# Reading a Nanobody Interface, One Mutation at a Time

The surface at stake is a mixed one. A helix offers both acidic and basic side chains, and beside it lie loops carrying leucine, proline, tyrosine and histidine. The nanobody has to satisfy charge along the helix while finding somewhere for its greasy side chains among the loops. The target is a TraR/DksA family transcriptional regulator from *Rhodothalassium salexigens*, possibly a single domain of it; proteins of this family regulate bacterial transcription.

Target sequence: MSRKLDLARFEELLMRMKSEIEADHTASAESRETVELDQSRVGRLSRMDALAAQAMSSAVAERRRTALRRIEAALARIDEGEFGYCLHCGDPIDVRRLDLDPATPLCVTCSRDHDGSSR

Starting nanobody sequence: QVQLQESGGGLVQAGGSLRLSCAASGNISSLNVMGWYRQAPGKEREFVAGIARNGRTNYADSVKGRFTISRDNAKNTVYLQMNSLKPEDTAVYYCAVKVLDLGGDLVETTYWGQGTQVTVSS

Predicted structure:
Amino acid sequence: MSRKLDLARFEELLMRMKSEIEADHTASAESRETVELDQSRVGRLSRMDALAAQAMSSAVAERRRTALRRIEAALARIDEGEFGYCLHCGDPIDVRRLDLDPATPLCVTCSRDHDGSSR
Amino acid sequence: QVQLQESGGGLVQAGGSLRLSCAASGNISSLNVMGWYRQAPGKEREFVAGIARNGRTNYADSVKGRFTISRDNAKNTVYLQMNSLKPEDTAVYYCAVKVLDLGGDLVETTYWGQGTQVTVSS
């Protein structure tokens, strides 16, 4: 069977994922402000808790930025005719994997190899 | 870090040919897709052609049949043969390579060359 992906559907999915992350960023920024105010009322233990909360908020922000960069790269791949191909081996990515994570850069095989390397 | 060295641009008359080259060096073990983009004055950068490690190619409609992309994996070099050039092909041509950091966030990073001017006179 020839490689036929519904690129319009995947583009729509990616755009919706982007919007959801941007909406979560706004809500998270408001949450971070509320937590900082509450902790500043509790003295020096509150300062240590505020530093931990700020570190956690920074990690969440970094994961959000990473997710957005992955989505933007996937959208660019659609425009360039590269969407649906593994960035490591070049083989087609199973459509079911793309349905679960349209921004994935790797096929299942290469993803398992990456996860094993990280250990 | 990936370094890109472009060459082959210049001035040519309509109907003429040019061949662009771009050699990649540095941390290139995850180099998968190499390609060319172009940007004319006052316009957005646009995709021209790309070639994957396995040889699969893609072309913008405006250059199909006139431009041919190829790569030499041993030299990590991509080439763009541009035939039947038209004045509307005039632009700065940018080499681009895509790298996936398998040891990091699995984010595709695109490295860009400095660009080479292609001018097609009528």

Residues are numbered sequentially along each chain, not by an antibody scheme.

In the starting model, the nanobody's CDR3 does much of the work. Its K98 forms a salt bridge with target E80, its E108 forms another with target R77, and its L100 sits against target L87, P105 and L106. CDR2 contributes R56, paired with target E82, and N58, hydrogen-bonded to the same glutamate. From CDR1, N32 reaches target L87 and V33 touches target E82.

Nothing here was measured in a laboratory: the structures are computed, and each effect was called from a structure prediction model's own score for the interface. Each step below changes the template, meaning the best design so far, and is compared with it.

## Step 1: S30R

S30 lies in CDR1 of the nanobody and had no lasting contact with the target. The mutation replaced a small polar side chain with a long, positively charged one.

Versus the template, the S30R variant was probably an equally good binder. R30 found no lasting partner on the target either, which plausibly explains why so large a chemical change mattered so little. The starting design remained the template.

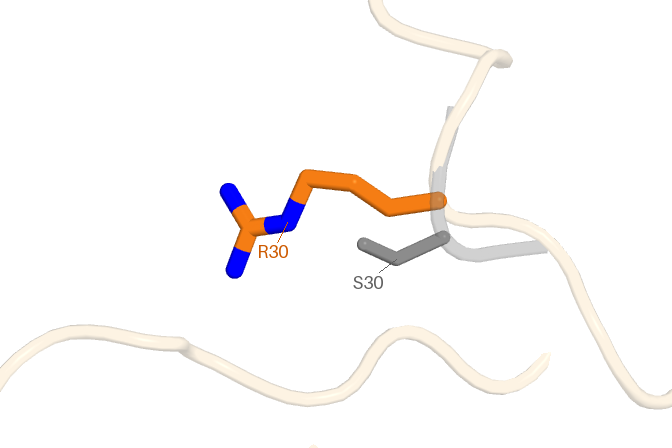
Close-up of S30R, with the old side chain gray and the new one orange; target residues are blue in these views, but none is close enough to be drawn here. In every panel, a dashed line is a polar contact in that particular model; the text follows the consensus of the predictions, so the two can differ.

## Step 2: N32Y with L102I

Two mutations came together. In CDR1, N32 hydrogen-bonded to the backbone of target L87 and rested against that leucine. In CDR3, the backbone of L102 hydrogen-bonded to target H114.

When N32Y and L102I were put into the binder together, predicted affinity for the target held. Y32 lost the hydrogen bond but lay against target L87 and H88, while I102 kept its backbone bond and also touched H114. The tyrosine's broad aromatic surface may have made up for the lost polar contact, though the pair cannot be separated. Neither mutation was carried forward.

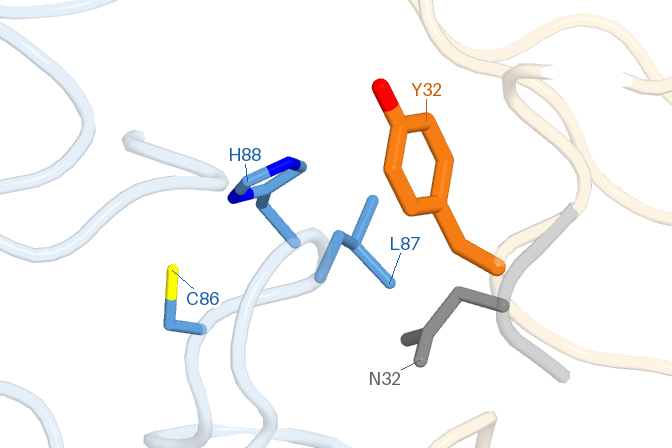
Close-up of N32Y, with target residues C86, L87 and H88.

## Step 3: V33I with R56Q

V33, in CDR1, touched target E82. R56, in CDR2, formed a salt bridge with that same glutamate and lay against target Y85. The mutations enlarged the first side chain slightly and removed the positive charge from the second.

V33I with R56Q is worth a look, because the pair was predicted to impair binding severely. The model did not place this variant reliably, so its new contacts cannot be read. Glutamine is polar but uncharged and cannot form a salt bridge with E82, which may have contributed; the share due to V33I is unknown. The template stayed as it was.

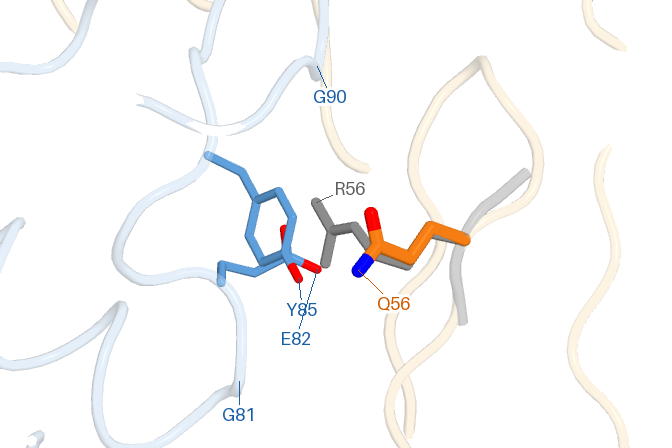
Close-up of R56Q laid onto the earlier design's pose, with target residues G81, E82, Y85 and G90.

## Step 4: R53E with V99I

R53, in CDR2, made only a marginal contact with target H88. V99, in CDR3, had no stable contact with the target. The first mutation reversed a charge; the second exchanged one greasy side chain for a slightly larger one.

Versus the template, the double variant was probably the weaker binder, by a clear margin. Neither E53 nor I99 settled against the target. Losing arginine's long, positively charged side chain may have hurt, but V99I came along with it and the blame cannot be assigned. The template was unchanged.

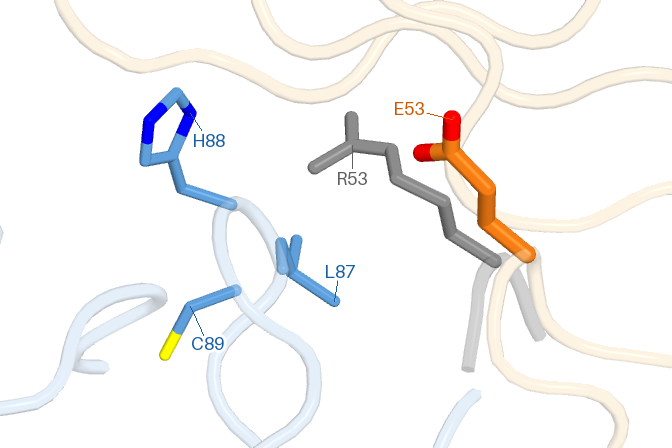
Close-up of R53E, with target residues L87, H88 and C89.

## Step 5: R53Y

The same CDR2 position changed again, this time alone. R53, with its slight contact to target H88, became an uncharged aromatic residue.

When R53Y was put into the binder, predicted affinity for the target fell clearly. Y53 had no stable contact of its own. Nearby, the nanobody's L31 gained a contact with target H88, but N32 lost its packing against L87 and V33 its contact with E82. Like glutamate, tyrosine lacks arginine's positive charge, and the disturbed CDR1 contacts may be part of the cost. R53 stayed in the template.

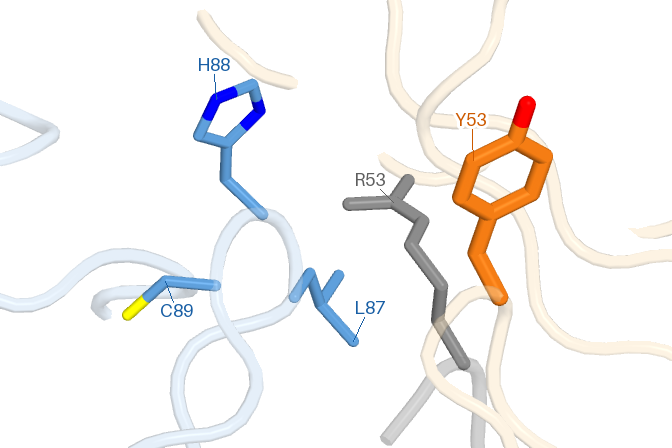
Close-up of R53Y, with target residues L87, H88 and C89.

## Step 6: R56K with V107K

R56 still held its salt bridge to target E82 and its place beside Y85. V107, in CDR3, lay against target R69 and R70. Both positions became lysine: one mutation preserved a positive charge, the other introduced one.

R56K with V107K is worth a look, because it was predicted to impair binding by a large margin. No trustworthy arrangement emerged for either lysine. A new positive charge beside two target arginines would be expected to cause repulsion, but R56K may also have contributed. Neither change was kept.

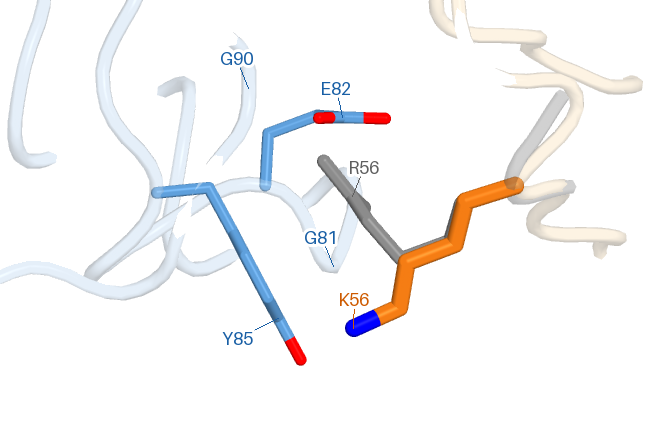
Close-up of R56K laid onto the earlier design's pose, with target residues G81, E82, Y85 and G90.

## Step 7: D105S

D105, in CDR3, rested against target T66 on the helix. Serine is smaller and carries no charge.

Versus the template, the D105S variant was probably an equally good binder. S105 no longer held a stable contact with the target, so the aspartate's touch on T66 was probably worth little in this setting. D105 was retained.

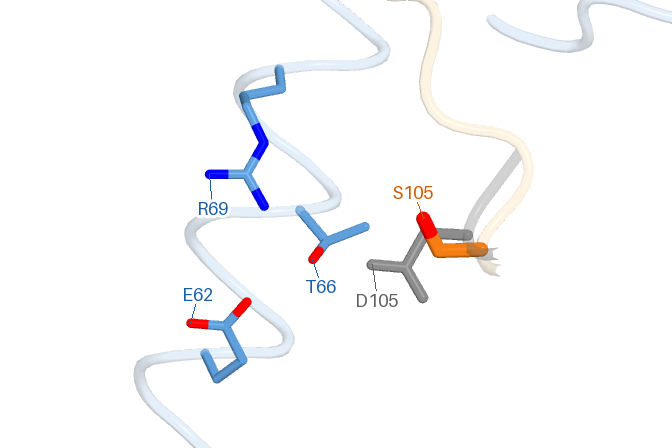
Close-up of D105S, with target residues E62, T66 and R69.

## Step 8: L100I

L100, in CDR3, sat in a greasy patch formed by target L87, P105 and L106. Isoleucine has the same number of carbons but branches closer to the backbone.

When L100I was put into the binder, predicted affinity for the target rose clearly. I100 touched the same three residues, and the nanobody's L102 gained packing against target H114. The altered shape may simply fit the patch better, though the contacts at position 100 do not show how. L100I was carried forward into the template.

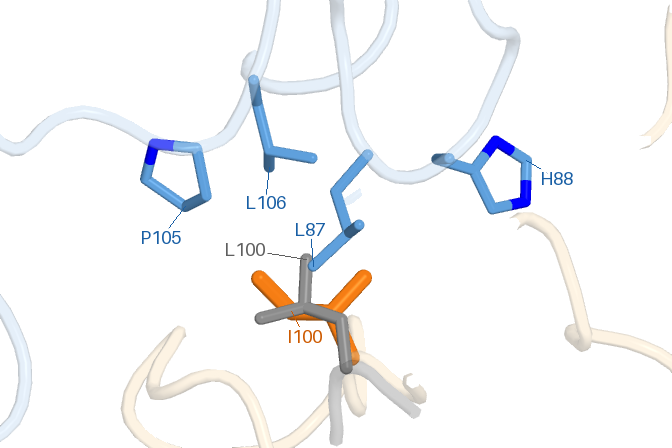
Close-up of L100I, with target residues L87, H88, P105 and L106.

## Step 9: N58I

N58, in CDR2, lay against target G81 and hydrogen-bonded to target E82. The mutation swapped a polar side chain for a greasy one.

N58I is worth a look, because it was predicted to impair binding greatly. I58 still touched G81 and E82, but it could not hydrogen-bond to the glutamate. Elsewhere, the nanobody's N54 gained hydrogen bonds to target D91 and the backbone of G90, while V33 lost E82 and V107 lost R70. A greasy side chain beside a charged one is a plausible mismatch, and the new N54 contacts did not make up for it. N58 stayed.

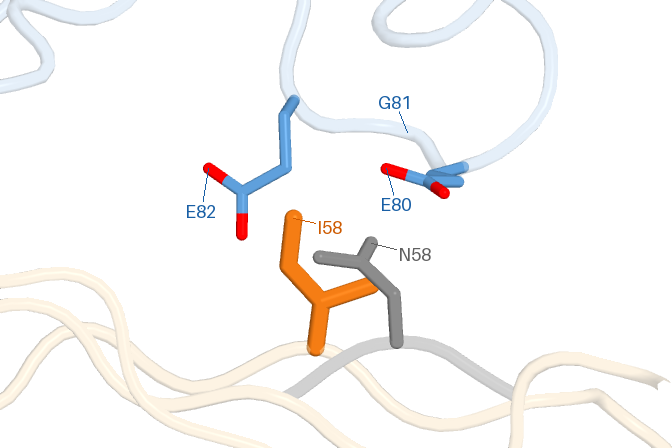
Close-up of N58I, with target residues E80, G81 and E82.

## Step 10: R56K with E108V

R56 was again paired with target E82 and resting on Y85. E108, in CDR3, formed a salt bridge with target R77 and touched A73 and L87. Lysine kept the charge at position 56; valine removed it at 108.

Versus the template, the double variant was probably a much weaker binder. Its contacts could not be modelled with confidence. Valine cannot form a salt bridge with R77, a likely cost, but the effect of R56K remains mixed in. The template, with I100, was unchanged.

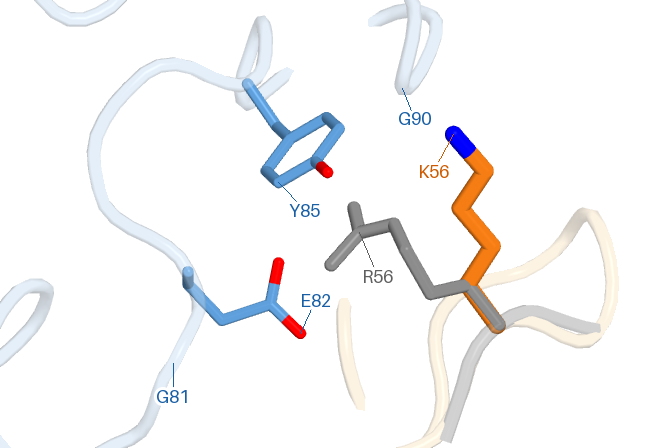
Close-up of R56K laid onto the earlier design's pose, with target residues G81, E82, Y85 and G90.

## Step 11: R56L

Here position 56 changed alone. R56, with its salt bridge to target E82 and its packing on Y85, became a greasy, uncharged leucine.

When R56L was put into the binder, predicted affinity for the target fell sharply. Leucine's new surroundings could not be read reliably. With no other mutation present, the loss belongs to this swap, and the missing positive charge near E82 is a reasonable explanation. R56 was kept.

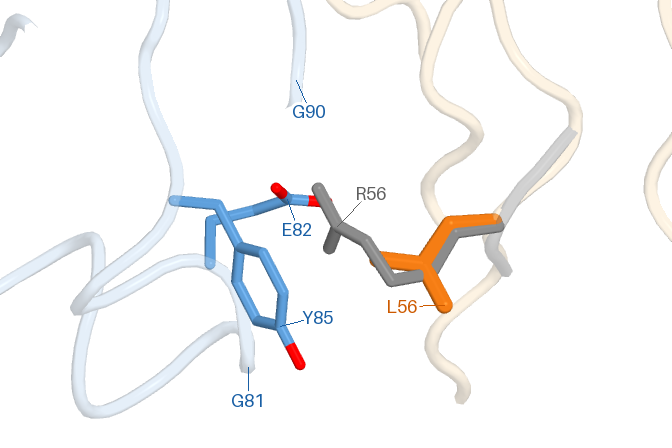
Close-up of R56L laid onto the earlier design's pose, with target residues G81, E82, Y85 and G90.

## Step 12: N54D

N54, in CDR2, only grazed target G90. Aspartate is nearly the same size but negatively charged.

N54D is worth a look, because it was predicted to impair binding clearly. D54 kept no stable contact. The nanobody's R56 gained a hydrogen bond to the backbone of target G81, but N58 lost its bond to E82. A negative charge near acidic target residues such as D91 may be unwelcome. N54 remained in the template.

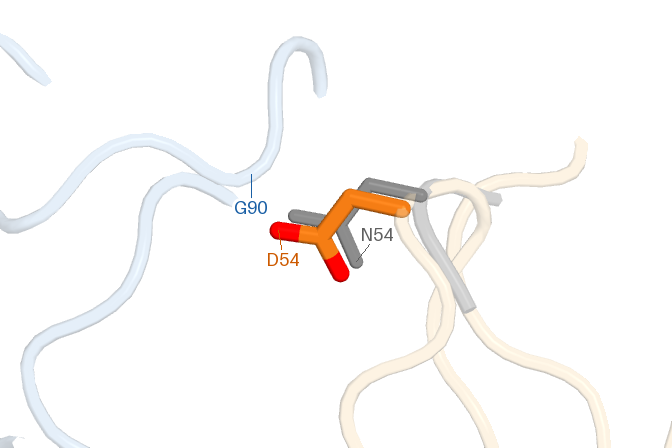
Close-up of N54D, with target residue G90.

## Step 13: R56L with L102S

R56 kept its role beside target E82 and Y85. L102, in CDR3, now touched target H88, L106 and H114, with its backbone hydrogen-bonded to H114. Leucine replaced the arginine, and small, polar serine replaced the leucine.

Versus the template, this variant was probably far weaker. The model gave no dependable view of either new side chain. R56L had already brought a large predicted loss alone, so it could account for much of this one; whether L102S added to it is unknown. Both original residues stayed.

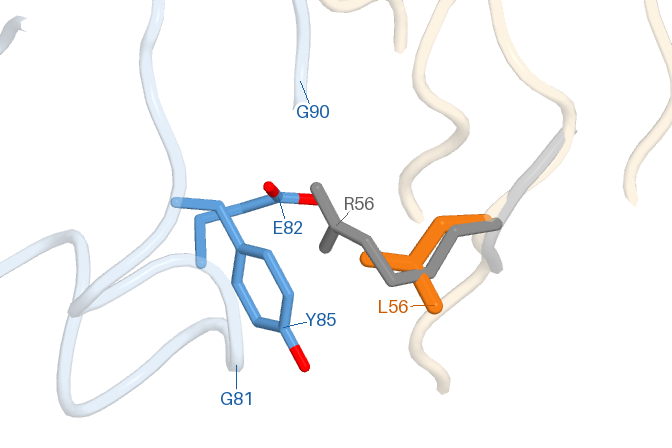
Close-up of R56L laid onto the earlier design's pose, with target residues G81, E82, Y85 and G90.

## Step 14: A52I with L102R

A52, in CDR2, had no stable target contact. L102 touched target H88, L106 and H114 and made its backbone bond to H114. The mutations gave position 52 a larger greasy side chain and position 102 a long, charged one.

When A52I and L102R were put into the binder together, predicted affinity for the target rose clearly. I52 reached target L87. R102 hydrogen-bonded to H88 and to the backbone of C110, still touched L106 and H114, and kept its own backbone bond. R53 now engaged H88 firmly, and N54 touched C89. In exchange, N32 lost H88, and both R56 and N58 lost their polar links to E82. The added greasy and polar contacts plausibly outweighed those losses, but the two mutations were not tested apart. Both were carried forward.

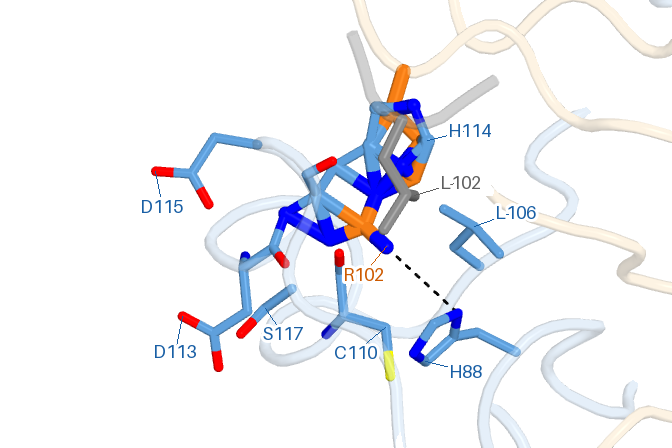
Close-up of L102R, with target residues including H88, L106, C110 and H114.

## Step 15: I100V

I100 occupied the patch of target L87, P105 and L106. Valine keeps the branching near the backbone but is one carbon smaller.

I100V is worth a look, because it was predicted to impair binding clearly. V100 touched the same three residues, yet R53 lost its hydrogen bond to the backbone of target H88, and R102 lost its bond to H88. The smaller side chain may fill the patch less well. I100 was kept.

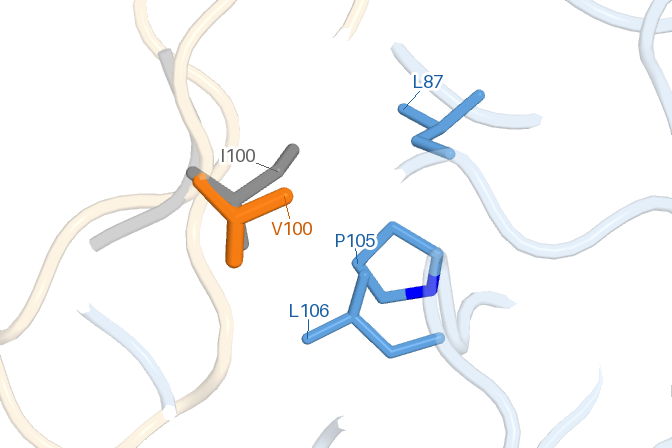
Close-up of I100V, with target residues L87, P105 and L106.

## The final design

The best design carries L100I, A52I and L102R, and its predicted binding is far better than that of the starting nanobody. Confidence in the modelled interface is only moderate.

Final nanobody sequence: QVQLQESGGGLVQAGGSLRLSCAASGNISSLNVMGWYRQAPGKEREFVAGIIRNGRTNYADSVKGRFTISRDNAKNTVYLQMNSLKPEDTAVYYCAVKVIDRGGDLVETTYWGQGTQVTVSS

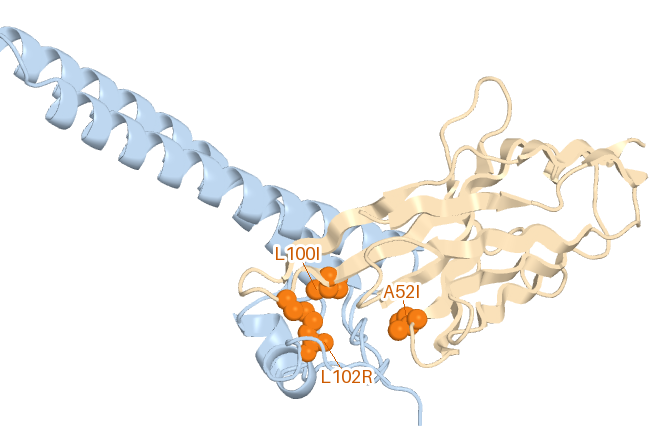
The whole final complex, with the target pale blue, the binder pale orange and the side chains that differ from the start shown as orange spheres.

## What this target wants from a binder

The predictions favor a greasy contact at binder position 100, where target L87, P105 and L106 meet. Isoleucine did better than leucine or valine, so both shape and size seem to matter. Isoleucine at 52 extends the contact with L87, and arginine at 102 adds polar reach toward H88 and C110, but their benefit is established only as a pair.

In CDR2, the predictions favor arginine at 56. Leucine alone was very costly; lysine and glutamine also appeared in poor variants, but always with another mutation. The final model has R56 bonded to target Y85 rather than E82, so the original salt bridge is not the whole story. Arginine is also favored at 53, where tyrosine alone was worse. Asparagine is favored at 54 over aspartate, and at 58 over isoleucine, even though the final model lacks N58's bond to E82.

Along the helix, the binder's K98 faces target E80 and E82, and its E108 faces R77. These opposite charges look sensible to preserve, but K98 was never varied and E108 only in company. Positions 30 and 105 tolerated the single changes tried, so they offer freedom more than gain.

What the predictions advise against is a greasy side chain at 56 or 58, or a negative charge at 54. Adding positive charge at 107, beside target R69 and R70, also looks risky, though that was never tested alone.